# Matching a Three-Helix Minibinder to a Greasy, Arginine-Edged Surface

The target is an SRPBCC family protein from Streptosporangiaceae. Such proteins typically fold around a cavity that holds greasy ligands. Every structure and every binding outcome here is computed, not measured.

Target sequence: MGTGVETLTVTVDAQASPERVFAVLTDWPRHHEWMLLTRAWVVEGDGHSRGSRLAATTGIGPLSFLDTMDVTGWRPPDEVEVRHTGRVVRGTGRFQVLPRPGGGSRILWEEHLHLPFGVAGRIGWRVAGPLSAVFLRLSLRRLAALALRAP

Starting binder sequence: EDLLKLLKKEEKEEILVFIAKMMVFGIFILKDLLSDEDNDDDVKEDIVEVVKALIILYKMAKEFFEEMEESEEDEEEEQ

This is the structural model for those sequences.
């Protein structure tokens, strides 16, 4: 029972190799190519090591969410872990890229988020959770497609 | 509903902004899903979830506006 912490887990299969998927996934400035309404960039470090800091915005103009992150795990081509350090987007995130039998990859995206606004946030999660899950899933489908085209 | 009375003014305003962001976000997600050429069961399920979420967001926004309008009327009547 994690009071105030909610978990999202989405999985998508891709035809591209784990190495290609991981490379596209972690090319942070290119996130706008597969992650709906999102721009991401490196704030500190090289972006490809534990200790790097990242930032992203999702949304349109003033109706955007700011997501700041520390890279807390870096194990190419298998896994990257982050800690979300903002007030609204806070918790941990994890991407795993697993090889599939017969070729291709399975991409797992896990988020363990602290709900904003305390008790009211639990009620809001009835809406925010499903929307976020759909957003993550649709984003992973686009990543999988982009990975087949990326150099 | 009773939780709305327990919230401070600042929390209500932040929640209303959050609802607005989620509504816009949900509309764009829905637009993207509806333009998908593939009619997978997964996409259909996602569309249903987004529609349900948007309906709930609409109801929440309506309740917040009604409560905020009532609060403003009470303050004006006291003046």
């Amino acid at each position: 029972m994690g009071t105030g912490v909610e978990t999202l887990t989405v999985t998508v299969d891709a035809q591209a190799s784990p190495e290609r998927v991981f490379a596209v996934l972690t090319d942070w400035p290119r996130h706008h190519e597969w992650m709906l309404l999102t721009r991401a960039w490196v704030v500190e470090g090289d972006g490809h090591s534990r200790g790097s800091r990242l930032a992203a915005t999702t949304g349109i103009g003033p109706l955007s969410f700011l997501d700041t992150m520390d890279v807390t795990g870096w194990r190419p081509p298998d896994e990257v872990e982050v800690r979300h350090t903002g007030r609204v987007v806070r918790g941990t995130g994890r991407f795993q890229v697993l090889p599939r039998p017969g070729g291709g990859s399975r991409i797992l995206w896990e988020e363990h988020l602290h709900l904003p606004f305390g008790v009211a946030g639990r009620i809001g999660w009835r809406v925010a959770g499903p929307l976020s899950a759909v957003f993550l899933r649709l984003s992973l489908r686009r990543l999988a497609a982009l990975a087949l085209r990326a150099p | 509903e009773d939780l709305l009375k327990l919230l401070k003014k600042e929390e209500k305003e932040e929640i209303l902004v959050f609802i607005a962001k989620m509504m816009v976000f949900g509309i764009f997600i829905l637009k993207d899903l509806l333009s998908d050429e593939d009619n997978d069961d997964d996409v259909k399920e996602d569309i249903v979830e987004v529609v349900k979420a948007l309906i709930i967001l609409y109801k929440m926004a309506k309740e917040f506006f009604e409560e905020m309008e009532e609060s403003e009327e009470d303050e004006e009547e006291e003046q």

The starting minibinder, 79 residues long, lays two helices against the target. Helix 2 contributes most of the contacts: Phe18, Met22, Phe25 and Phe28 meet target residues such as Phe65, Leu131, Phe135 and Ile60, while Glu14 pairs with Arg87. On helix 3, Val50, Ala53, Ile56 and Leu57 cover target Leu131, Val134 and Val127, and Asp46 forms salt bridges with Arg137 and Arg141. This design is the first template. Each mutant is compared with the template of the moment, which changes only when a mutant is predicted to improve on it.

## Tyrosine in place of Asp46, isoleucine in place of Val50 and Leu57

Where tyrosine replaces Asp46 and isoleucine replaces both Val50 and Leu57, this binder's predicted affinity slips. Asp46 pairs with target Arg137 and Arg141; Tyr46 only packs against Val134 and Arg137. Ile50 and Ile57 keep their predecessors' contacts. The lost negative charge may contribute, but the mutations are not separated. The template stays as it was.

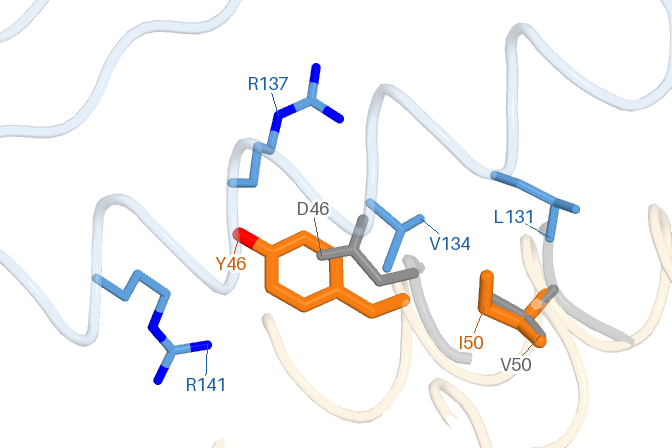
Tyrosine at 46 and isoleucine at 50 near target Leu131, Val134, Arg137 and Arg141, with old side chains gray, new ones orange and target residues blue. Here and below, any dashes link polar atoms that lie close in one sampled model; only those that persist from model to model count as bonds in the text.

## Glutamate in place of Val24, proline in place of Asp46, histidine in place of Glu49

Introduced into the binder together, glutamate for Val24, proline for Asp46 and histidine for Glu49 give a predicted affinity that is severely compromised. In the template, Val24 lies on target Leu63, Asp46 pairs with the two arginines and Glu49 grazes Pro130 and Val134. The mutant has no reliable modelled placement, so its contacts cannot be read. Proline commonly disrupts helices, a possible cause here. The template is retained.

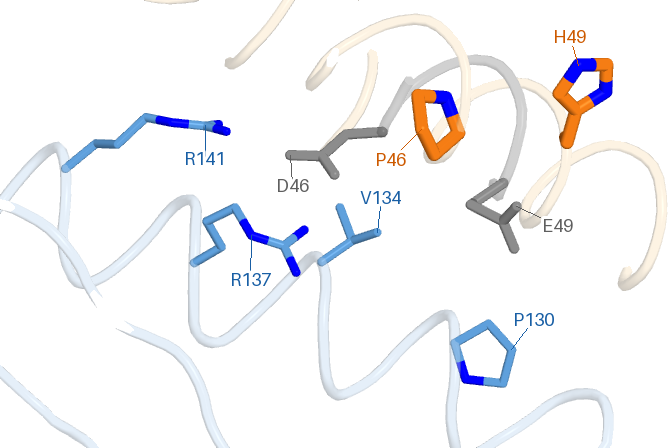
Proline at 46 and histidine at 49, laid onto the earlier design's pose, near target Pro130, Val134, Arg137 and Arg141.

## Tyrosine in place of Ile15, glutamate in place of Ser35

Against the target, tyrosine for Ile15 with glutamate for Ser35 makes for a better binder, by prediction. Ile15 covers only target Phe117; Tyr15 also reaches Ala120, and its side chain hydrogen-bonds to that residue's backbone. Position 35 has no lasting contact before or after. Nearby, Leu6 gains Val119, Leu7 gains Phe117 and Glu11 pairs with Arg87. Tyrosine's added size and polar group plausibly help. Both mutations enter the template.

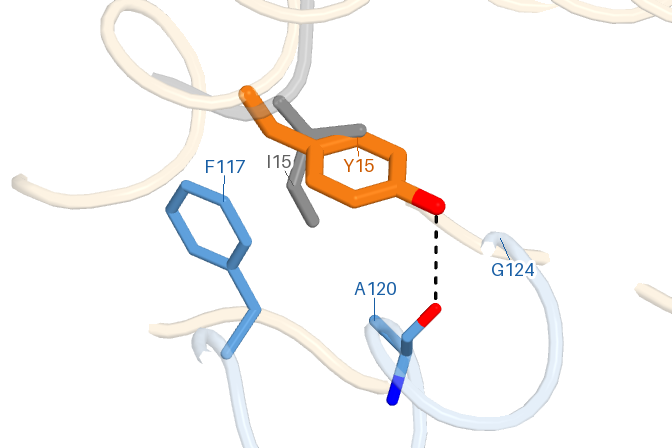
Tyrosine at 15 beside target Phe117, Ala120 and Gly124.

## Valine in place of Phe18, asparagine in place of Val24, aspartate in place of Glu49

Versus the template, the mutant with valine for Phe18, asparagine for Val24 and aspartate for Glu49 is predicted to bind about equally well. Val18 keeps target Phe65 and Phe117 but gives up Val88. Asn24 still rests on Leu63, and Asp49 loses only Glu49's marginal contacts. Glu14 now also packs against Arg87. The smaller side chain at 18 appears tolerable in this combination. The template is unchanged.

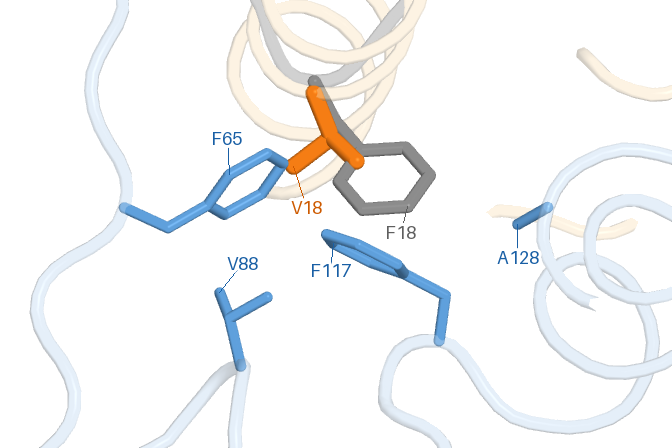
Valine at 18 near target Phe65, Val88, Phe117 and Ala128.

## Phenylalanine in place of Leu6, asparagine in place of Asp46, arginine in place of Ile56

The mutant with phenylalanine for Leu6, asparagine for Asp46 and arginine for Ile56, modelled in complex with the target, is seemingly little different as a binder. Phe6 extends from target Val119 to Ala120 and Ile123. Asn46 keeps Val134 but loses both salt bridges, and Arg56 stays on Val127 with its charge near that of Arg126. The larger aromatic surface at 6 may offset the charge losses. None of these mutations is carried forward.

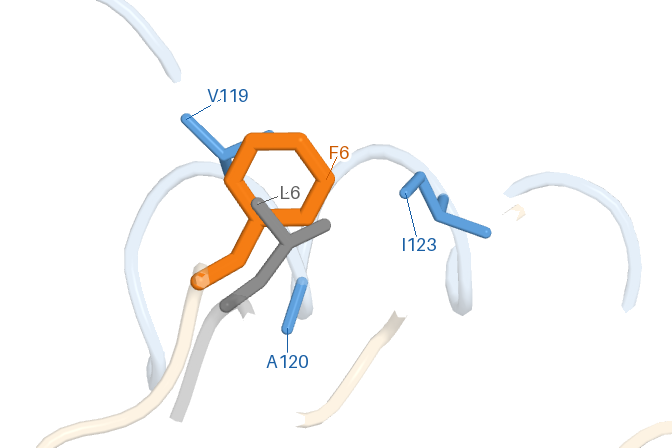
Phenylalanine at 6 near target Val119, Ala120 and Ile123.

## Asparagine in place of Met22, tryptophan in place of Val24 and Leu33

Where asparagine replaces Met22 and tryptophan replaces both Val24 and Leu33, this binder's predicted affinity falls steeply. Met22 spans target Phe65, Ala128 and Leu131; Asn22 keeps only Leu131. Trp24 adds Leu37 and Ile60 to Leu63, but Trp33 loses its predecessor's light contacts. Phe18 shifts from Phe65 and Val88 towards Gly124 and Ala128, and Glu11 loses Arg87. Polar asparagine probably suits the greasy patch poorly, though its effect is not isolated. The template stands.

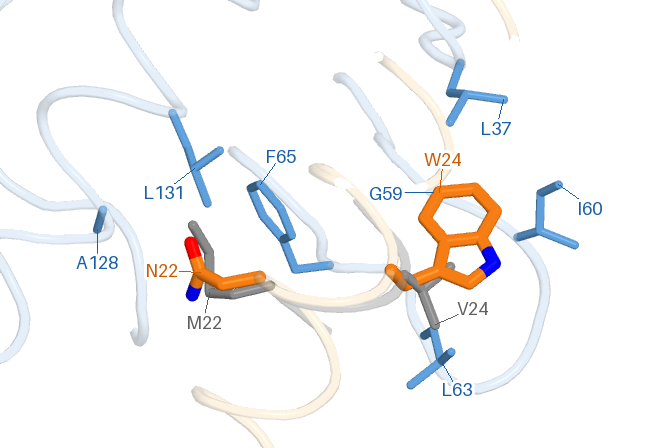
Asparagine at 22 and tryptophan at 24 near target Leu37, Gly59, Ile60, Leu63, Phe65, Ala128 and Leu131.

## Aspartate in place of Glu14, serine in place of Glu49

Introduced into the binder, aspartate for Glu14 and serine for Glu49 give a predicted affinity that is broadly conserved. Asp14 keeps both the salt bridge with target Arg87 and the packing on Phe117, consistent with its unchanged charge. Ser49 grazes Pro130 and Val134 much as Glu49 does. Glu11 loses its own pairing with Arg87. The template does not change.

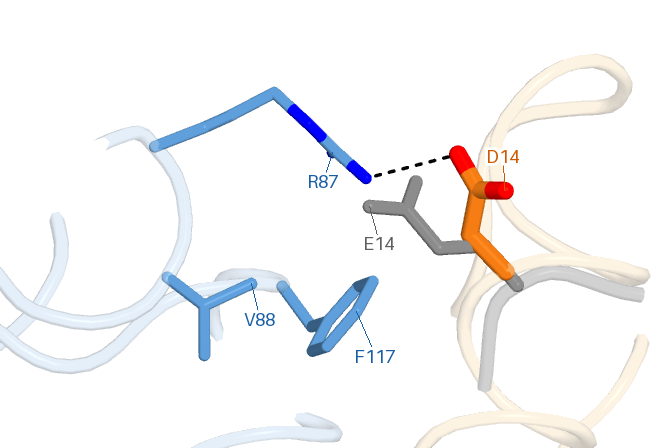
Aspartate at 14 near target Arg87, Val88 and Phe117.

## Alanine in place of Leu7, valine in place of Lys21

Against the target, alanine for Leu7 with valine for Lys21 makes for a roughly unchanged binder, by prediction. Ala7 loses target Phe117 and Ala120. Val21 only brushes Leu63, giving up Ser64, Phe65 and the side-chain hydrogen bond to Ser64's backbone. Leu6 leaves Val119, and Glu11 and Glu14 lose Arg87; Phe18 gains Gly124. The contacts do not explain why so many losses cost so little. The template remains.

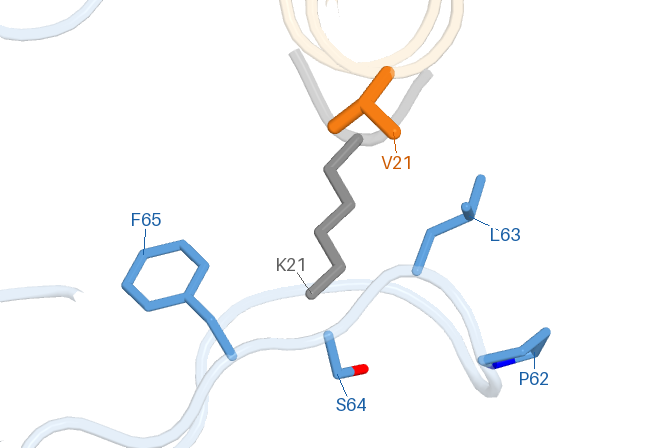
Valine at 21 near target Pro62, Leu63, Ser64 and Phe65.

## Tyrosine in place of Glu1 and Val43, tryptophan in place of Phe25

Versus the template, the mutant with tyrosine for both Glu1 and Val43 and tryptophan for Phe25 is predicted to bind about equally well. Tyr1 finds target Ile123, and Tyr43 packs on Arg141. Trp25 exchanges Thr58 for Leu131 and Ser132 while keeping Phe135, and Val24 gains Ile60. The contacts do not show why this extra coverage brings no clear gain. The template is kept.

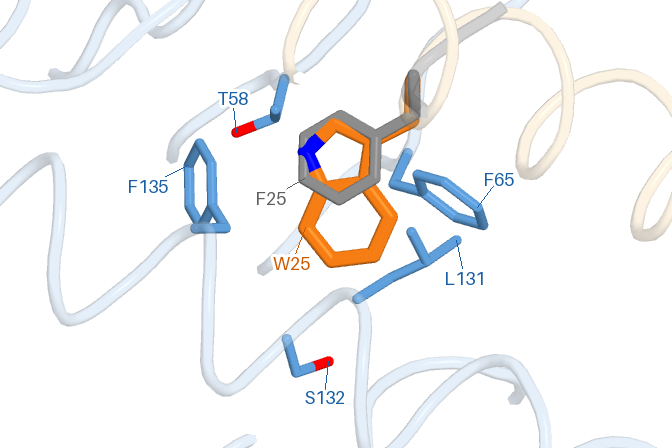
Tryptophan at 25 near target Thr58, Phe65, Leu131, Ser132 and Phe135.

## Valine in place of Met22, isoleucine in place of Val24, tyrosine in place of Gly26

The mutant with valine for Met22, isoleucine for Val24 and tyrosine for Gly26, modelled in complex with the target, is seemingly a far weaker binder. Met22 and Val24 cover greasy target residues in the template, while Gly26 lightly meets Leu131. No dependable placement emerges for the mutant, leaving its contacts unknown. Tyrosine is far bulkier than glycine and may be hard to accommodate, but the three mutations are inseparable. The template holds.

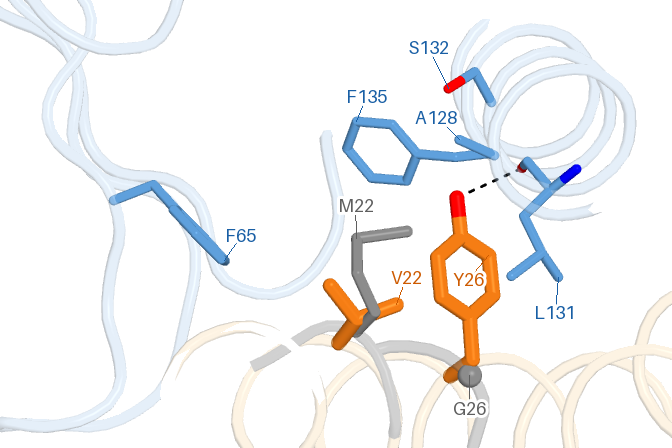
Valine at 22 and tyrosine at 26 near target Phe65, Ala128, Leu131, Ser132 and Phe135.

## Glycine in place of Asp32, tyrosine in place of Glu49, glutamine in place of Val50

Where glycine replaces Asp32, tyrosine replaces Glu49 and glutamine replaces Val50, this binder's predicted affinity drops sharply. Asp32 packs on target Leu138 and pairs with Arg142; Gly32 retains only a light touch on Leu138. Gln50 weakens the contacts with Leu131 and Val134, and Tyr49 merely grazes Val134. Asp46 loses Arg141 and Ala53 loses Leu131, despite new contacts from Phe25 and Ile29. Losing charge at 32 and adding polarity at 50 may both hurt. The template is unaltered.

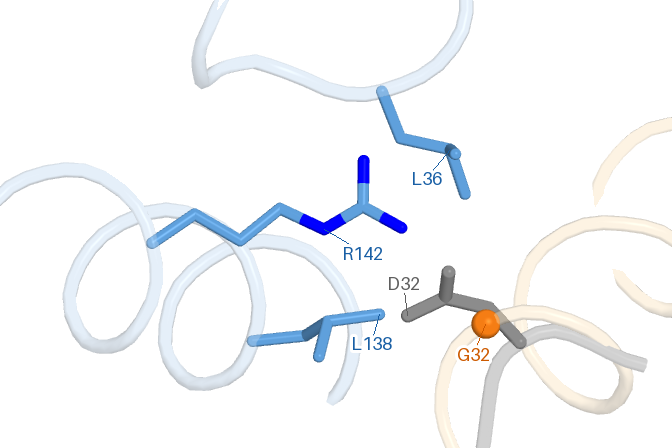
Glycine at 32 near target Leu36, Leu138 and Arg142.

## Phenylalanine in place of Met22, leucine in place of Ile29, glutamate in place of Asp32 and Asp42

Introduced into the binder, phenylalanine for Met22, leucine for Ile29 and glutamate for both Asp32 and Asp42 give a predicted affinity that is improved. Phe22 retains target Phe65, Ala128 and Leu131. Leu29 spreads from Phe135 to Leu36, Val134 and Leu138. Glu32 keeps the Arg142 salt bridge, and Glu42 newly pairs with Arg137 and Arg141. Asp38 gains Arg141, while Asp46 loses it and Glu11 loses Arg87. Broader greasy contact and the added charge pairing plausibly help, as a group. All four mutations join the template.

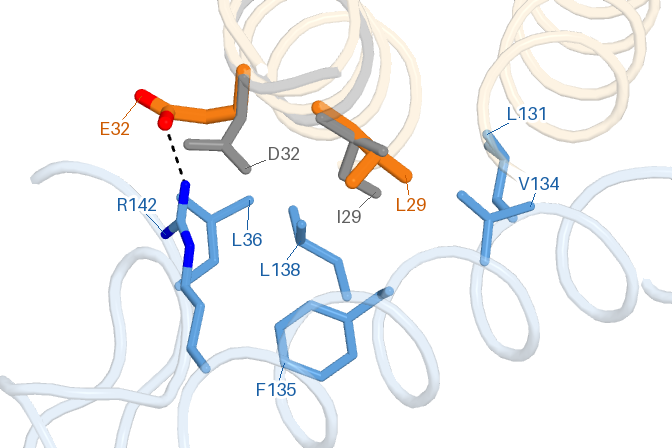
Leucine at 29 and glutamate at 32 near target Leu36, Leu131, Val134, Phe135, Leu138 and Arg142.

## Phenylalanine in place of Tyr15, aspartate in place of Glu35

Against the target, phenylalanine for Tyr15 with aspartate for Glu35 makes for a worse binder, by prediction. Phe15 still packs on target Phe117 and Ala120 but cannot make Tyr15's side-chain hydrogen bond to Ala120's backbone. Position 35 again has no lasting contact. The missing polar group is the likelier cause, though not a proven one. The template keeps Tyr15 and Glu35.

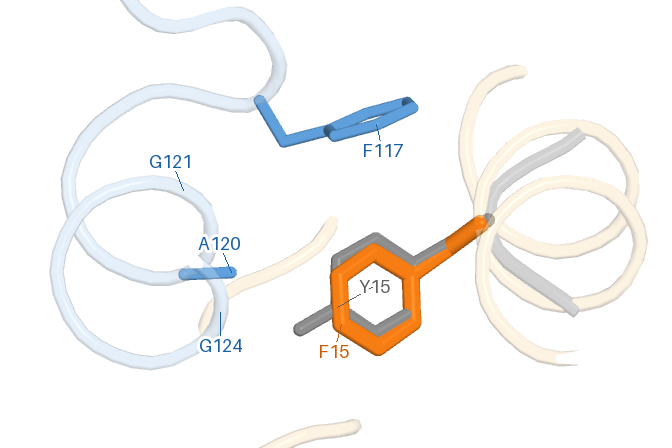
Phenylalanine at 15 near target Phe117, Ala120, Gly121 and Gly124.

## Glutamate in place of Lys44, leucine in place of Ile56, asparagine in place of Leu57

Versus the template, the mutant with glutamate for Lys44, leucine for Ile56 and asparagine for Leu57 is predicted to bind better. Leu56 adds target Arg126 to Val127, and Asn57 holds its predecessor's contact with Val127. Position 44 touches nothing steadily. Leu29 gains Leu131, and Ala53 gains Val127. The wider contact around 56 may help, but credit cannot be divided. All three mutations are carried forward.

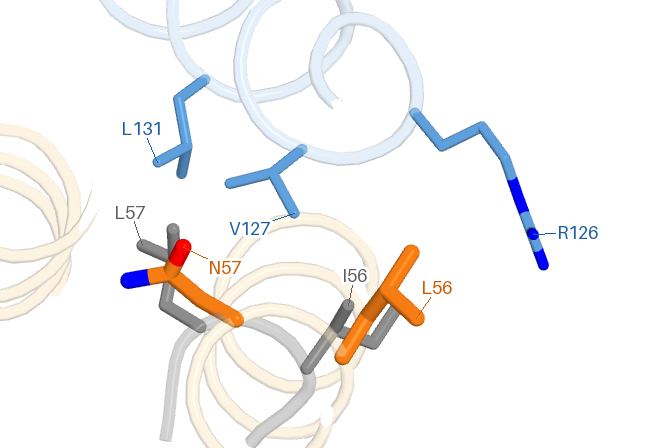
Leucine at 56 and asparagine at 57 near target Arg126, Val127 and Leu131.

## Alanine in place of Phe28, asparagine in place of Asp38, threonine in place of Glu49

The mutant with alanine for Phe28, asparagine for Asp38 and threonine for Glu49, modelled in complex with the target, is seemingly little different as a binder. Ala28 only skims target Leu36 and Leu37, and Asn38 loses a slight contact with Arg141. Thr49 packs more firmly on Pro130 and Val134, Val24 gains Ile60 and Glu42 gains Arg141. These gains may balance the smaller side chain at 28. The template stays put.

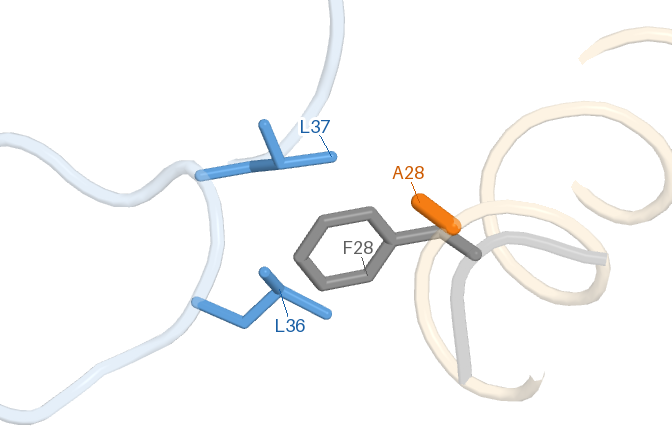
Alanine at 28 near target Leu36 and Leu37.

## Leucine in place of Phe25, lysine in place of Ile55

Where leucine replaces Phe25 and lysine replaces Ile55, this binder's predicted affinity is largely preserved. Phe25 packs on target Leu131 and Phe135; Leu25 touches both only lightly, along with Leu37. Val24 gains Ile60, and position 55 has no steady contact either way. Leucine remains greasy, which may be enough here. Neither mutation is adopted.

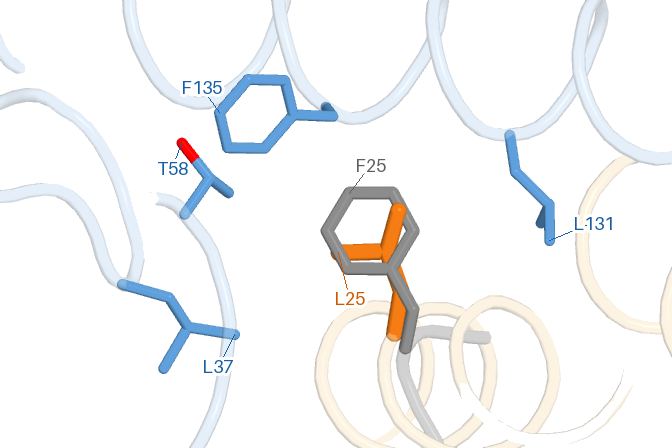
Leucine at 25 near target Leu37, Thr58, Leu131 and Phe135.

## Phenylalanine in place of Tyr15, alanine in place of Phe28, glutamate in place of Leu56

Introduced into the binder, phenylalanine for Tyr15, alanine for Phe28 and glutamate for Leu56 give a predicted affinity that is more or less conserved. Phe15 again lacks the hydrogen bond to target Ala120, and Ala28 barely meets Leu36 and Leu37. Glu56, however, pairs with Arg126 while staying on Val127. Val24 gains Ile60, Glu42 gains Arg141 and Met60 gains Gly124. The new charge pairing may offset the losses. The template is not replaced.

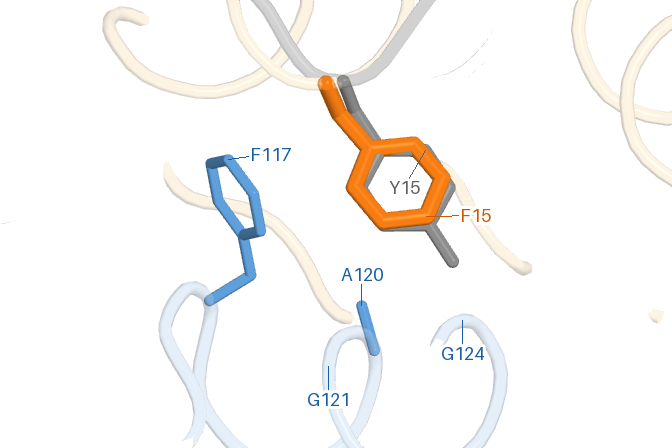
Phenylalanine at 15 near target Phe117, Ala120, Gly121 and Gly124.

## The final design

The best design overall is the template formed when Glu44, Leu56 and Asn57 join the earlier gains at 15, 22, 29, 32, 35 and 42. It is predicted to bind far better than the starting design, with a confidently modelled interface.

Final binder sequence: EDLLKLLKKEEKEEYLVFIAKFMVFGIFLLKELLEDEDNDDEVEEDIVEVVKALILNYKMAKEFFEEMEESEEDEEEEQ

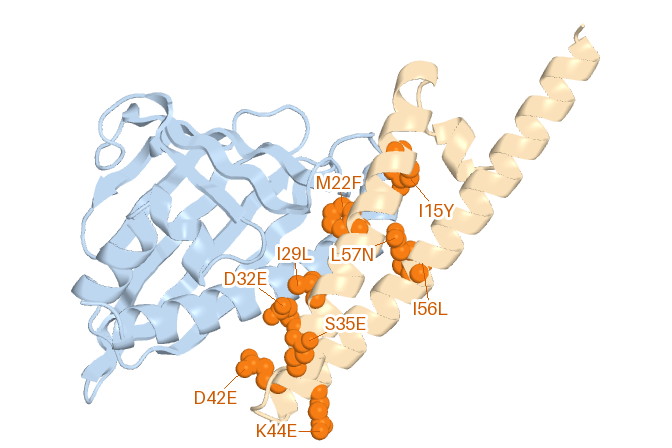
The whole final complex, with the target pale blue, the binder pale orange and side chains that differ from the start shown as orange spheres.

## What this target wants from a binder

The predictions favor a greasy core edged with acids. Along helix 2, they favor phenylalanine at 22, against target Phe65, Ala128 and Leu131, and leucine at 29, against Leu131, Val134 and Phe135. Asparagine or valine at 22 appears only in much weaker mutants, always with other mutations. Tyrosine at 15 looks best for Phe117 and Ala120, though phenylalanine is tolerated in one combination.

On helix 3, the predictions favor valine at 50 and leucine at 56, but position 56 also accepts charged residues in mixed mutants. Acids at 14, 32, 42 and 46 suit the target's arginines. Aspartate serves as well as glutamate at 14, and asparagine at 46 is tolerated once, so not every salt bridge is essential.

Positions 18, 25 and 28 tolerate smaller greasy side chains, and 49 accepts several small or polar ones. The combinations to treat warily are those with proline at 46, glycine at 32, glutamine at 50, tyrosine at 26, or glutamate, tryptophan or isoleucine at 24. Each belongs to a sharply weakened mutant, but none is tested alone.